Substitutions in a nanobody against a staphylococcal transcriptional regulator

The target was a winged helix-turn-helix transcriptional regulator from Staphylococcus, possibly a single domain of it: QLCNRTLKSKWVLDIIFQLKISSLSFMQLLENIDGINKRILSLTLKKLKNEDIIKLANTEDKKYYLSNYGDTIFLIICELGYWNKENF

The starting binder was a 115-residue nanobody: QVQLVESGGGLVQAGGSLRLSCAASGFTERIYIMAWYRQAPGKEREWVAAINFPGSMIKYADSVKGRFTISRDNAKNTVYLQMNSLKPEDTAVYYCYVHSLGDYWGQGTQVTVSA

This is the structural model for those sequences.
Amino acid sequence: QLCNRTLKSKWVLDIIFQLKISSLSFMQLLENIDGINKRILSLTLKKLKNEDIIKLANTEDKKYYLSNYGDTIFLIICELGYWNKENF
Amino acid sequence: QVQLVESGGGLVQAGGSLRLSCAASGFTERIYIMAWYRQAPGKEREWVAAINFPGSMIKYADSVKGRFTISRDNAKNTVYLQMNSLKPEDTAVYYCYVHSLGDYWGQGTQVTVSA
Repeated sequence: QLCNRTLKSKWVLDIIFQLKISSLSFMQLLENIDGINKRILSLTLKKLKNEDIIKLANTEDKKYYLSNYGDTIFLIICELGYWNKENF
Repeated sequence: QVQLVESGGGLVQAGGSLRLSCAASGFTERIYIMAWYRQAPGKEREWVAAINFPGSMIKYADSVKGRFTISRDNAKNTVYLQMNSLKPEDTAVYYCYVHSLGDYWGQGTQVTVSA
């Protein structure tokens, strides 16, 4: 249920989907997610980073990417069918 | 066992159109993500477009937005890329990608756009 609450966020699911296919900067994510603003995106990324679902590259591009745990979370979402019912 | 069969590549003049297809077979689990990537000579492979199983999440690289359309036919486990208004900079090998229980890649199909 706690995992389900986090994963029911449309914005969280969109972020994980996009970062599964490519690493992206803050501005790229902001441009690609409908209805999100800078403050909400910043807070959401901070939460995901604190949960070790995503990481920020220590390079001049400052791109986010899925951690190994984040890849596992995405796979679990697919196995449990949450993406089918909610967004996949 | 698992097989990705790409088709539809070729040579086209700038401003033209091509439609790529990738048929996936041998998968025992649902194919959750289908996507296209491309790699031009001397460059890193880059993402082009992606679509989830129900088609409710579709994303494009900025360089192709408005010109390319991704779609999928779940009954055939096939993903398509309609490429319109092609430019010489779209010249690349295009790779099919699927995510199921793992990550799988096609062997690529060449798209060449002449000026």

The site was largely helical, with the target's hydrophobic F17, I21 and F74 among the charged D14 and K20. The nanobody covered the hydrophobic residues with I33, A50, M57, H99 and the framework's W47, while its K59 and D103 formed salt bridges to D14 and K20, respectively. Numbering is sequential along each chain and follows no antibody scheme.

Every structure and outcome here reflects a prediction model's reading of the interface, not a laboratory measurement. Each step altered the best design so far, called the baseline, and was compared with it.

Step 1. Y32W+P54Y changed a CDR1 tyrosine resting on the target's C78 and a CDR2 proline that only grazed the target's N87. Predicted affinity increased, and the pair entered the baseline. W32 stayed on C78, Y54 lay against the target's W83 and N84, and the binder's S56 gained a hydrogen bond to the W83 backbone. Better coverage of that target loop was a plausible cause, though the two substitutions were not separated.

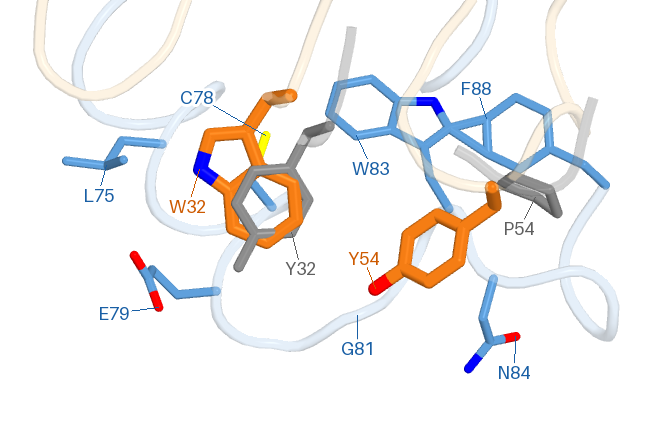
Y32W+P54Y near the target's C78, W83 and N84, with old side chains in gray, new ones in orange and target residues in blue. The close-ups each come from a single predicted structure, whose polar contacts are dashed; only those that persist from model to model count as bonds in the text.

Step 2. I33F+M57W replaced a CDR1 isoleucine touching the target's F17, K20, I21 and F74, and a CDR2 methionine touching its D14, F17 and F88. The variant was a far poorer predicted binder and was discarded. The model could not place it reliably, perhaps because one or both rings were too large for the space around F17.

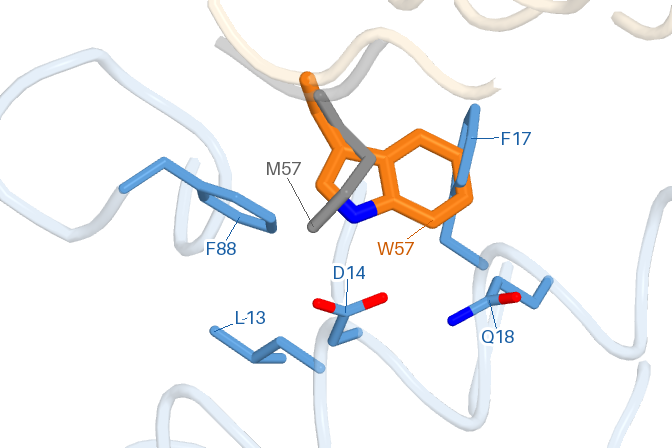
M57W near the target's D14, F17 and F88, overlaid on the earlier design's pose.

Step 3. W32F+Y54H put smaller rings where the binder met the target's C78 and its W83 and N84, respectively. This was predicted to impair binding severely, so the baseline stood. No dependable pose emerged. Reduced contact surface may have mattered, but neither substitution could be singled out.

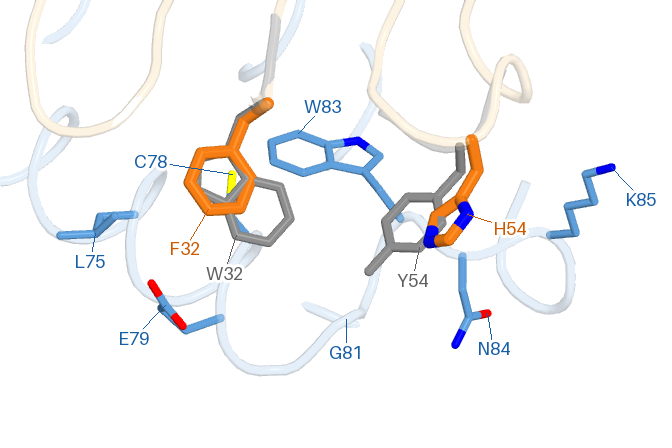
W32F+Y54H near the target's C78, W83 and N84, overlaid on the earlier design's pose.

Step 4. S56H replaced the CDR2 serine that hydrogen-bonded to the backbone of the target's W83. It was expected to hurt and was not kept. The binder's placement became uncertain, suggesting that a bulky ring fitted poorly where a small side chain had approached the target's main chain.

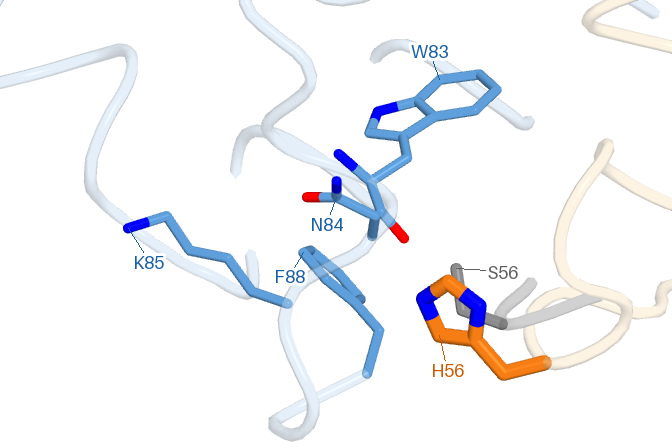
S56H beside the target's W83, N84, K85 and F88.

Step 5. I51V+S56T shortened a CDR2 isoleucine that just brushed the target's F17 and added a methyl group to the serine bonded to its W83. The result was a better predicted binder and became the baseline. V51 remained marginal, whereas T56 kept the hydrogen bond and also touched the target's K85 and F88. Threonine, which adds a little nonpolar surface while retaining a hydroxyl, was the likelier contributor.

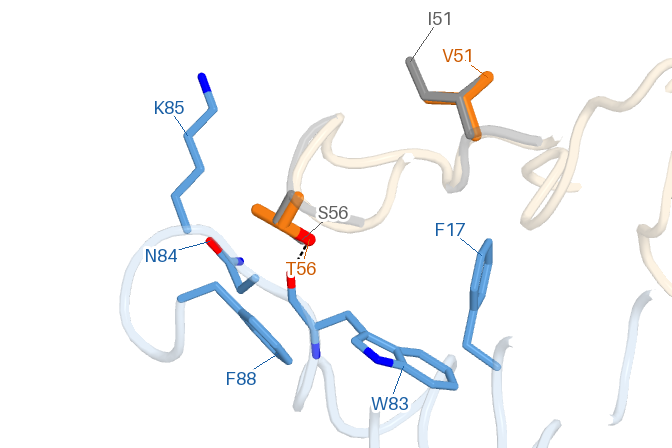
I51V+S56T with the target's F17, W83, K85 and F88.

Step 6. A50L+V51I enlarged the CDR2 alanine lying against the target's F17 and I21 and restored isoleucine at the neighboring position, which scarcely reached F17. Predicted affinity decreased sharply, and both were dropped. There was no trustworthy pose to inspect. Since I51 had been tolerated earlier, leucine crowding the space at position 50 was the more probable explanation.

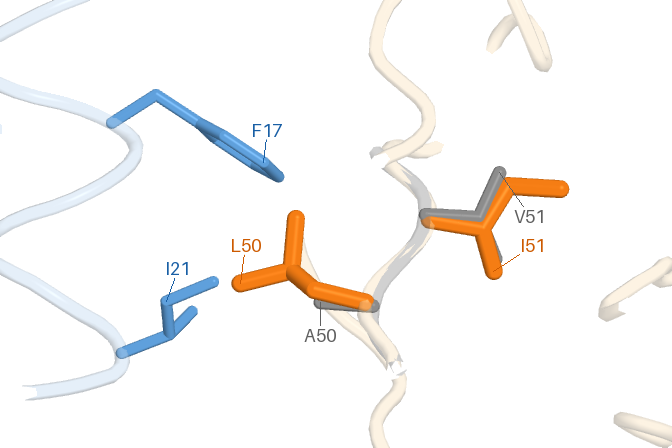
A50L+V51I near the target's F17 and I21, overlaid on the earlier design's pose.

Step 7. I33L+M57F altered the isoleucine amid the target's F17, K20, I21 and F74 and the methionine against its D14, F17, W83 and F88. The pair was expected to hurt badly and was set aside. The model settled on no clear arrangement. Leucine matches isoleucine in size but branches farther out, and phenylalanine is stiffer than methionine, so shape may have counted at either position.

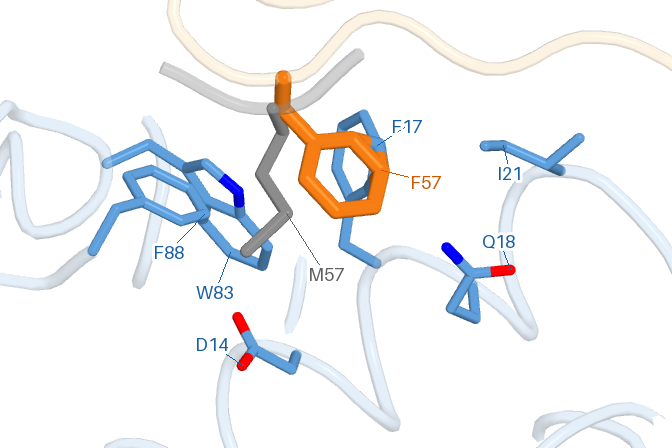
M57F among the target's D14, F17, W83 and F88.

Step 8. H99Y changed a CDR3 histidine in contact with the target's K20 and F74. It was predicted to improve binding and was carried forward. Y99 kept both partners, while the binder's L101 reached the target's L75 and its D103 regained the starting salt bridge to K20. The larger ring probably suited the phenylalanine and the lysine's hydrocarbon stem, and may have steadied the rest of CDR3.

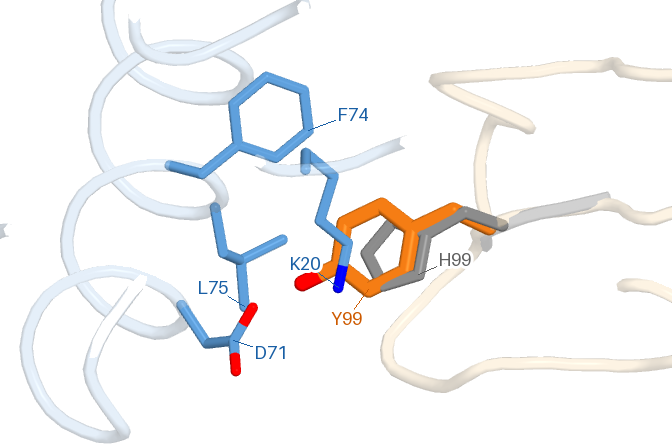
H99Y beside the target's K20, F74 and L75.

Step 9. Y54P restored the original proline in place of a tyrosine that, in this baseline, lay against the target's N87 and F88. Predicted affinity decreased, so Y54 stayed. Proline still touched the target's W83, N84 and F88, and the contacts alone did not explain the drop. This single reversal did, however, support a role for the tyrosine in the first step's gain.

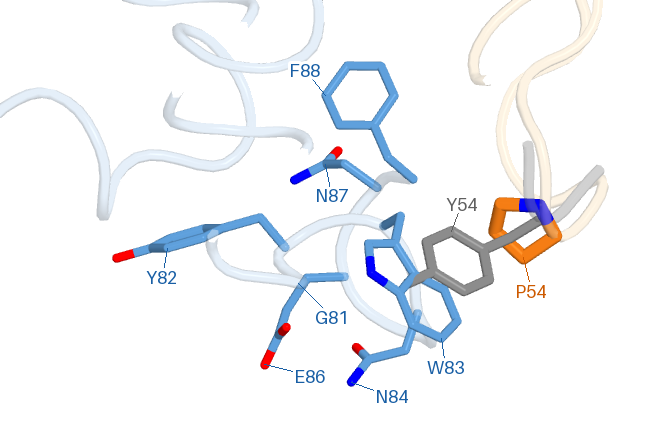
Y54P beside the target's W83, N84, N87 and F88.

Step 10. N52D+M57H changed two CDR2 residues, an asparagine on the target's F17 and the methionine spanning its L13, D14, F17 and F88. This gave a much poorer predicted binder, which was rejected. D52 still touched F17. H57 met D14 and F17 and hydrogen-bonded to the target's W83, but lost L13 and F88, and the binder's L101 left L75. A charge and a polar ring beside F17 may have cost more than the new bond repaid.

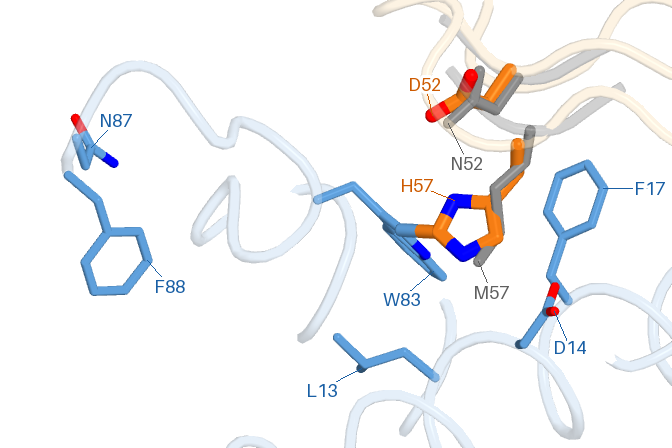
N52D+M57H near the target's L13, D14, F17, W83 and F88.

Step 11. W32N+K59S removed the tryptophan against the target's C78, E79 and Y82, and the CDR2 lysine that paired with its D14, touched F17 and Q18 and bonded to the backbone of target N32. Predicted affinity was essentially unchanged, and the baseline was retained. The new asparagine touched C78 and F88. The salt bridge disappeared, along with several other contacts, but the binder's S59 and I58 hydrogen-bonded to Q18 and its N52 to the target's N87 backbone. Gains apparently offset losses.

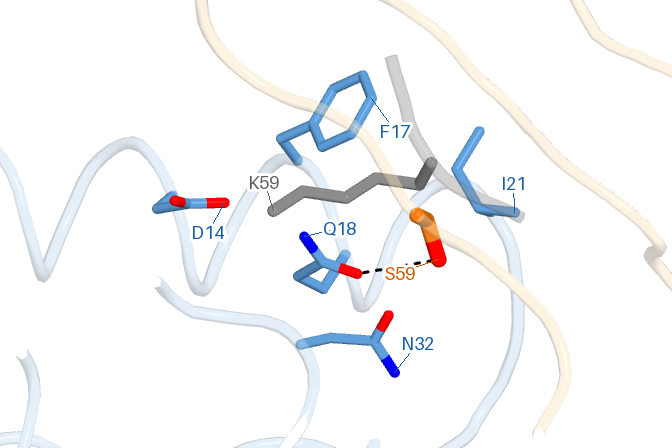
K59S near the target's D14, F17, Q18 and N32.

Step 12. I33Y+T56Y replaced the isoleucine among the target's F17, K20, I21 and F74 and the threonine, then bonded to the backbone of its N87. The pair was predicted to impair binding greatly and went no further. The binder could not be positioned with confidence. Rings had already accompanied losses at both positions, so either tyrosine may have been too bulky.

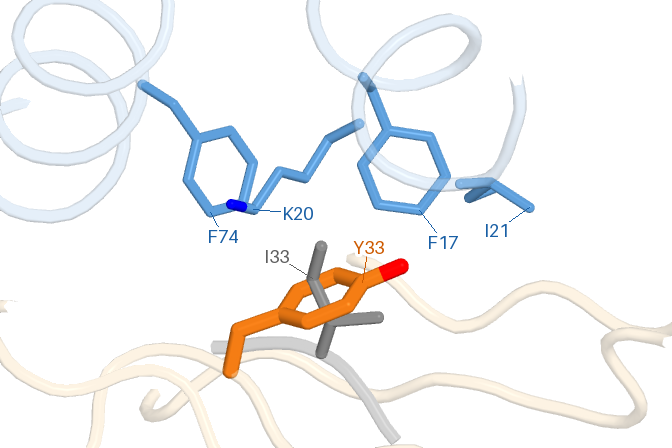
I33Y among the target's F17, K20, I21 and F74.

Step 13. L101I swapped the CDR3 leucine touching the target's L75 for its isomer. Predicted affinity stayed about level, and leucine was kept. I101 made no consistent target contact, which suggested that this interaction contributed little.

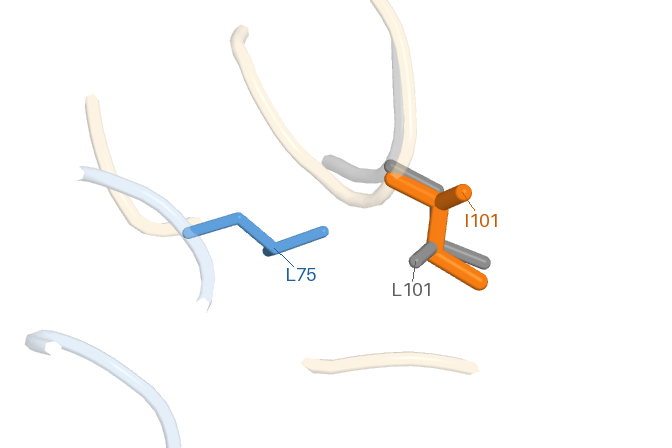
L101I near the target's L75.

Step 14. I33V+Y97W trimmed the isoleucine contacting the target's F17, K20, I21 and F74 and enlarged a CDR3 tyrosine that hardly reached K20. The combination was expected to help and became the baseline. V33 kept only F17 and F74, while W97 lay against K20. Valine preserved isoleucine's branching near the backbone and may have left room for the indole to meet the lysine, though neither was tested alone.

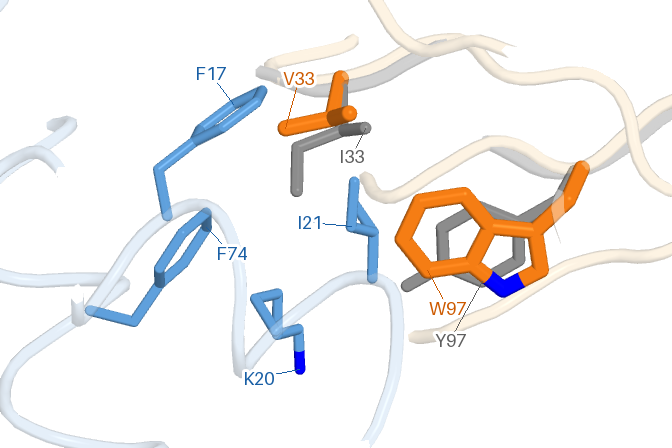
I33V+Y97W with the target's F17, K20, I21 and F74.

Step 15. V33I+Y99G lengthened the valine on the target's F17 and F74 and removed the ring lying against its K20, F74 and L75. Predicted affinity decreased steeply, leaving the baseline in place. I33 recovered its earlier contacts, but G99 made no lasting ones. Because isoleucine had served in previous baselines, the missing ring and glycine's flexibility were the likelier causes.

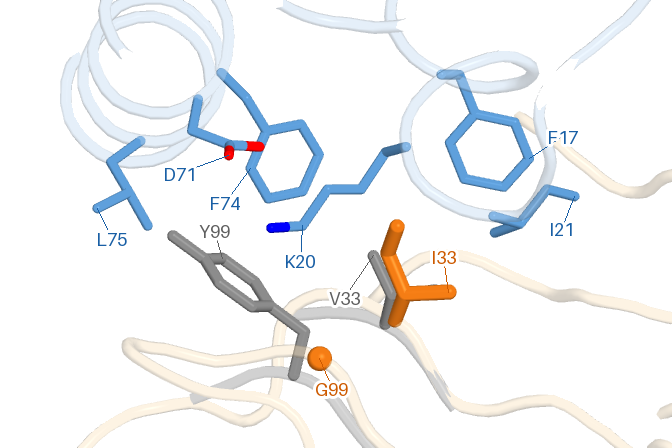
V33I+Y99G with the target's F17, K20, I21, F74 and L75.

Step 16. W32Y+Y99L changed the tryptophan on the target's C78 and E79 and the tyrosine on its K20, F74 and L75. The variant was a poorer predicted binder and was not adopted. Y32 kept C78 and hydrogen-bonded to E79, but L99 missed L75, and the binder's D103 lost its salt bridge to K20. This was consistent with tyrosine supporting CDR3, although position 32 may have shared in the loss.

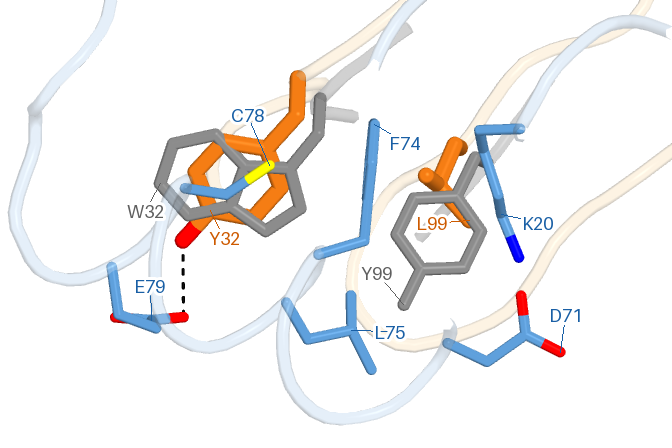
W32Y+Y99L near the target's K20, F74, L75, C78 and E79.

The best design came from step 14 and carried Y32W+I33V+I51V+P54Y+S56T+Y97W+H99Y. It was a far better predicted binder than the start, with a confidently modelled interface: QVQLVESGGGLVQAGGSLRLSCAASGFTERIWVMAWYRQAPGKEREWVAAVNFYGTMIKYADSVKGRFTISRDNAKNTVYLQMNSLKPEDTAVYYCWVYSLGDYWGQGTQVTVSA

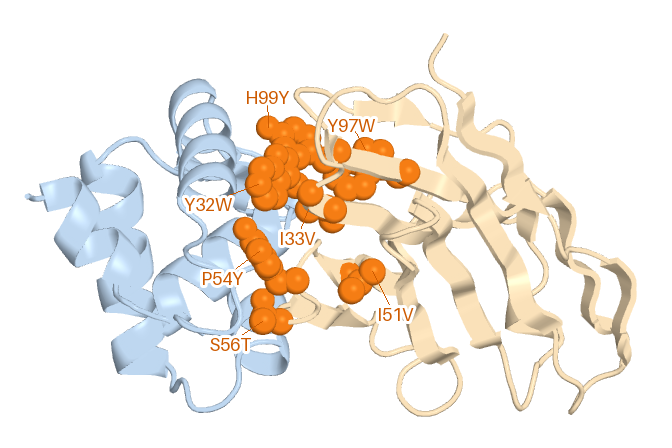
The final complex, with the target in pale blue, the binder in pale orange and side chains that differ from the start as orange spheres.

The predictions favored a close, mostly nonpolar fit around the target's F17, I21 and F74, supplied by valine or isoleucine at binder position 33, a small A50, a flexible M57 and the framework's W47. Around the target's K20 they favored aromatic side chains, Y99 most clearly and W97 together with V33, with D103 providing the opposite charge. Against the target loop from W83 to F88, they preferred tyrosine at 54 and a small hydroxyl-bearing residue at 56.

W32 covered the target's C78 and K59 paired with its D14, but the two could be replaced together at little predicted cost, and L101 also seemed dispensable. The predictions argued against a ring at 56 and against reverting 54 to proline. On the evidence of paired substitutions only, they also disfavored leucine at 33 or 50, rings at 33 or 57, aspartate at 52, and glycine or leucine at 99.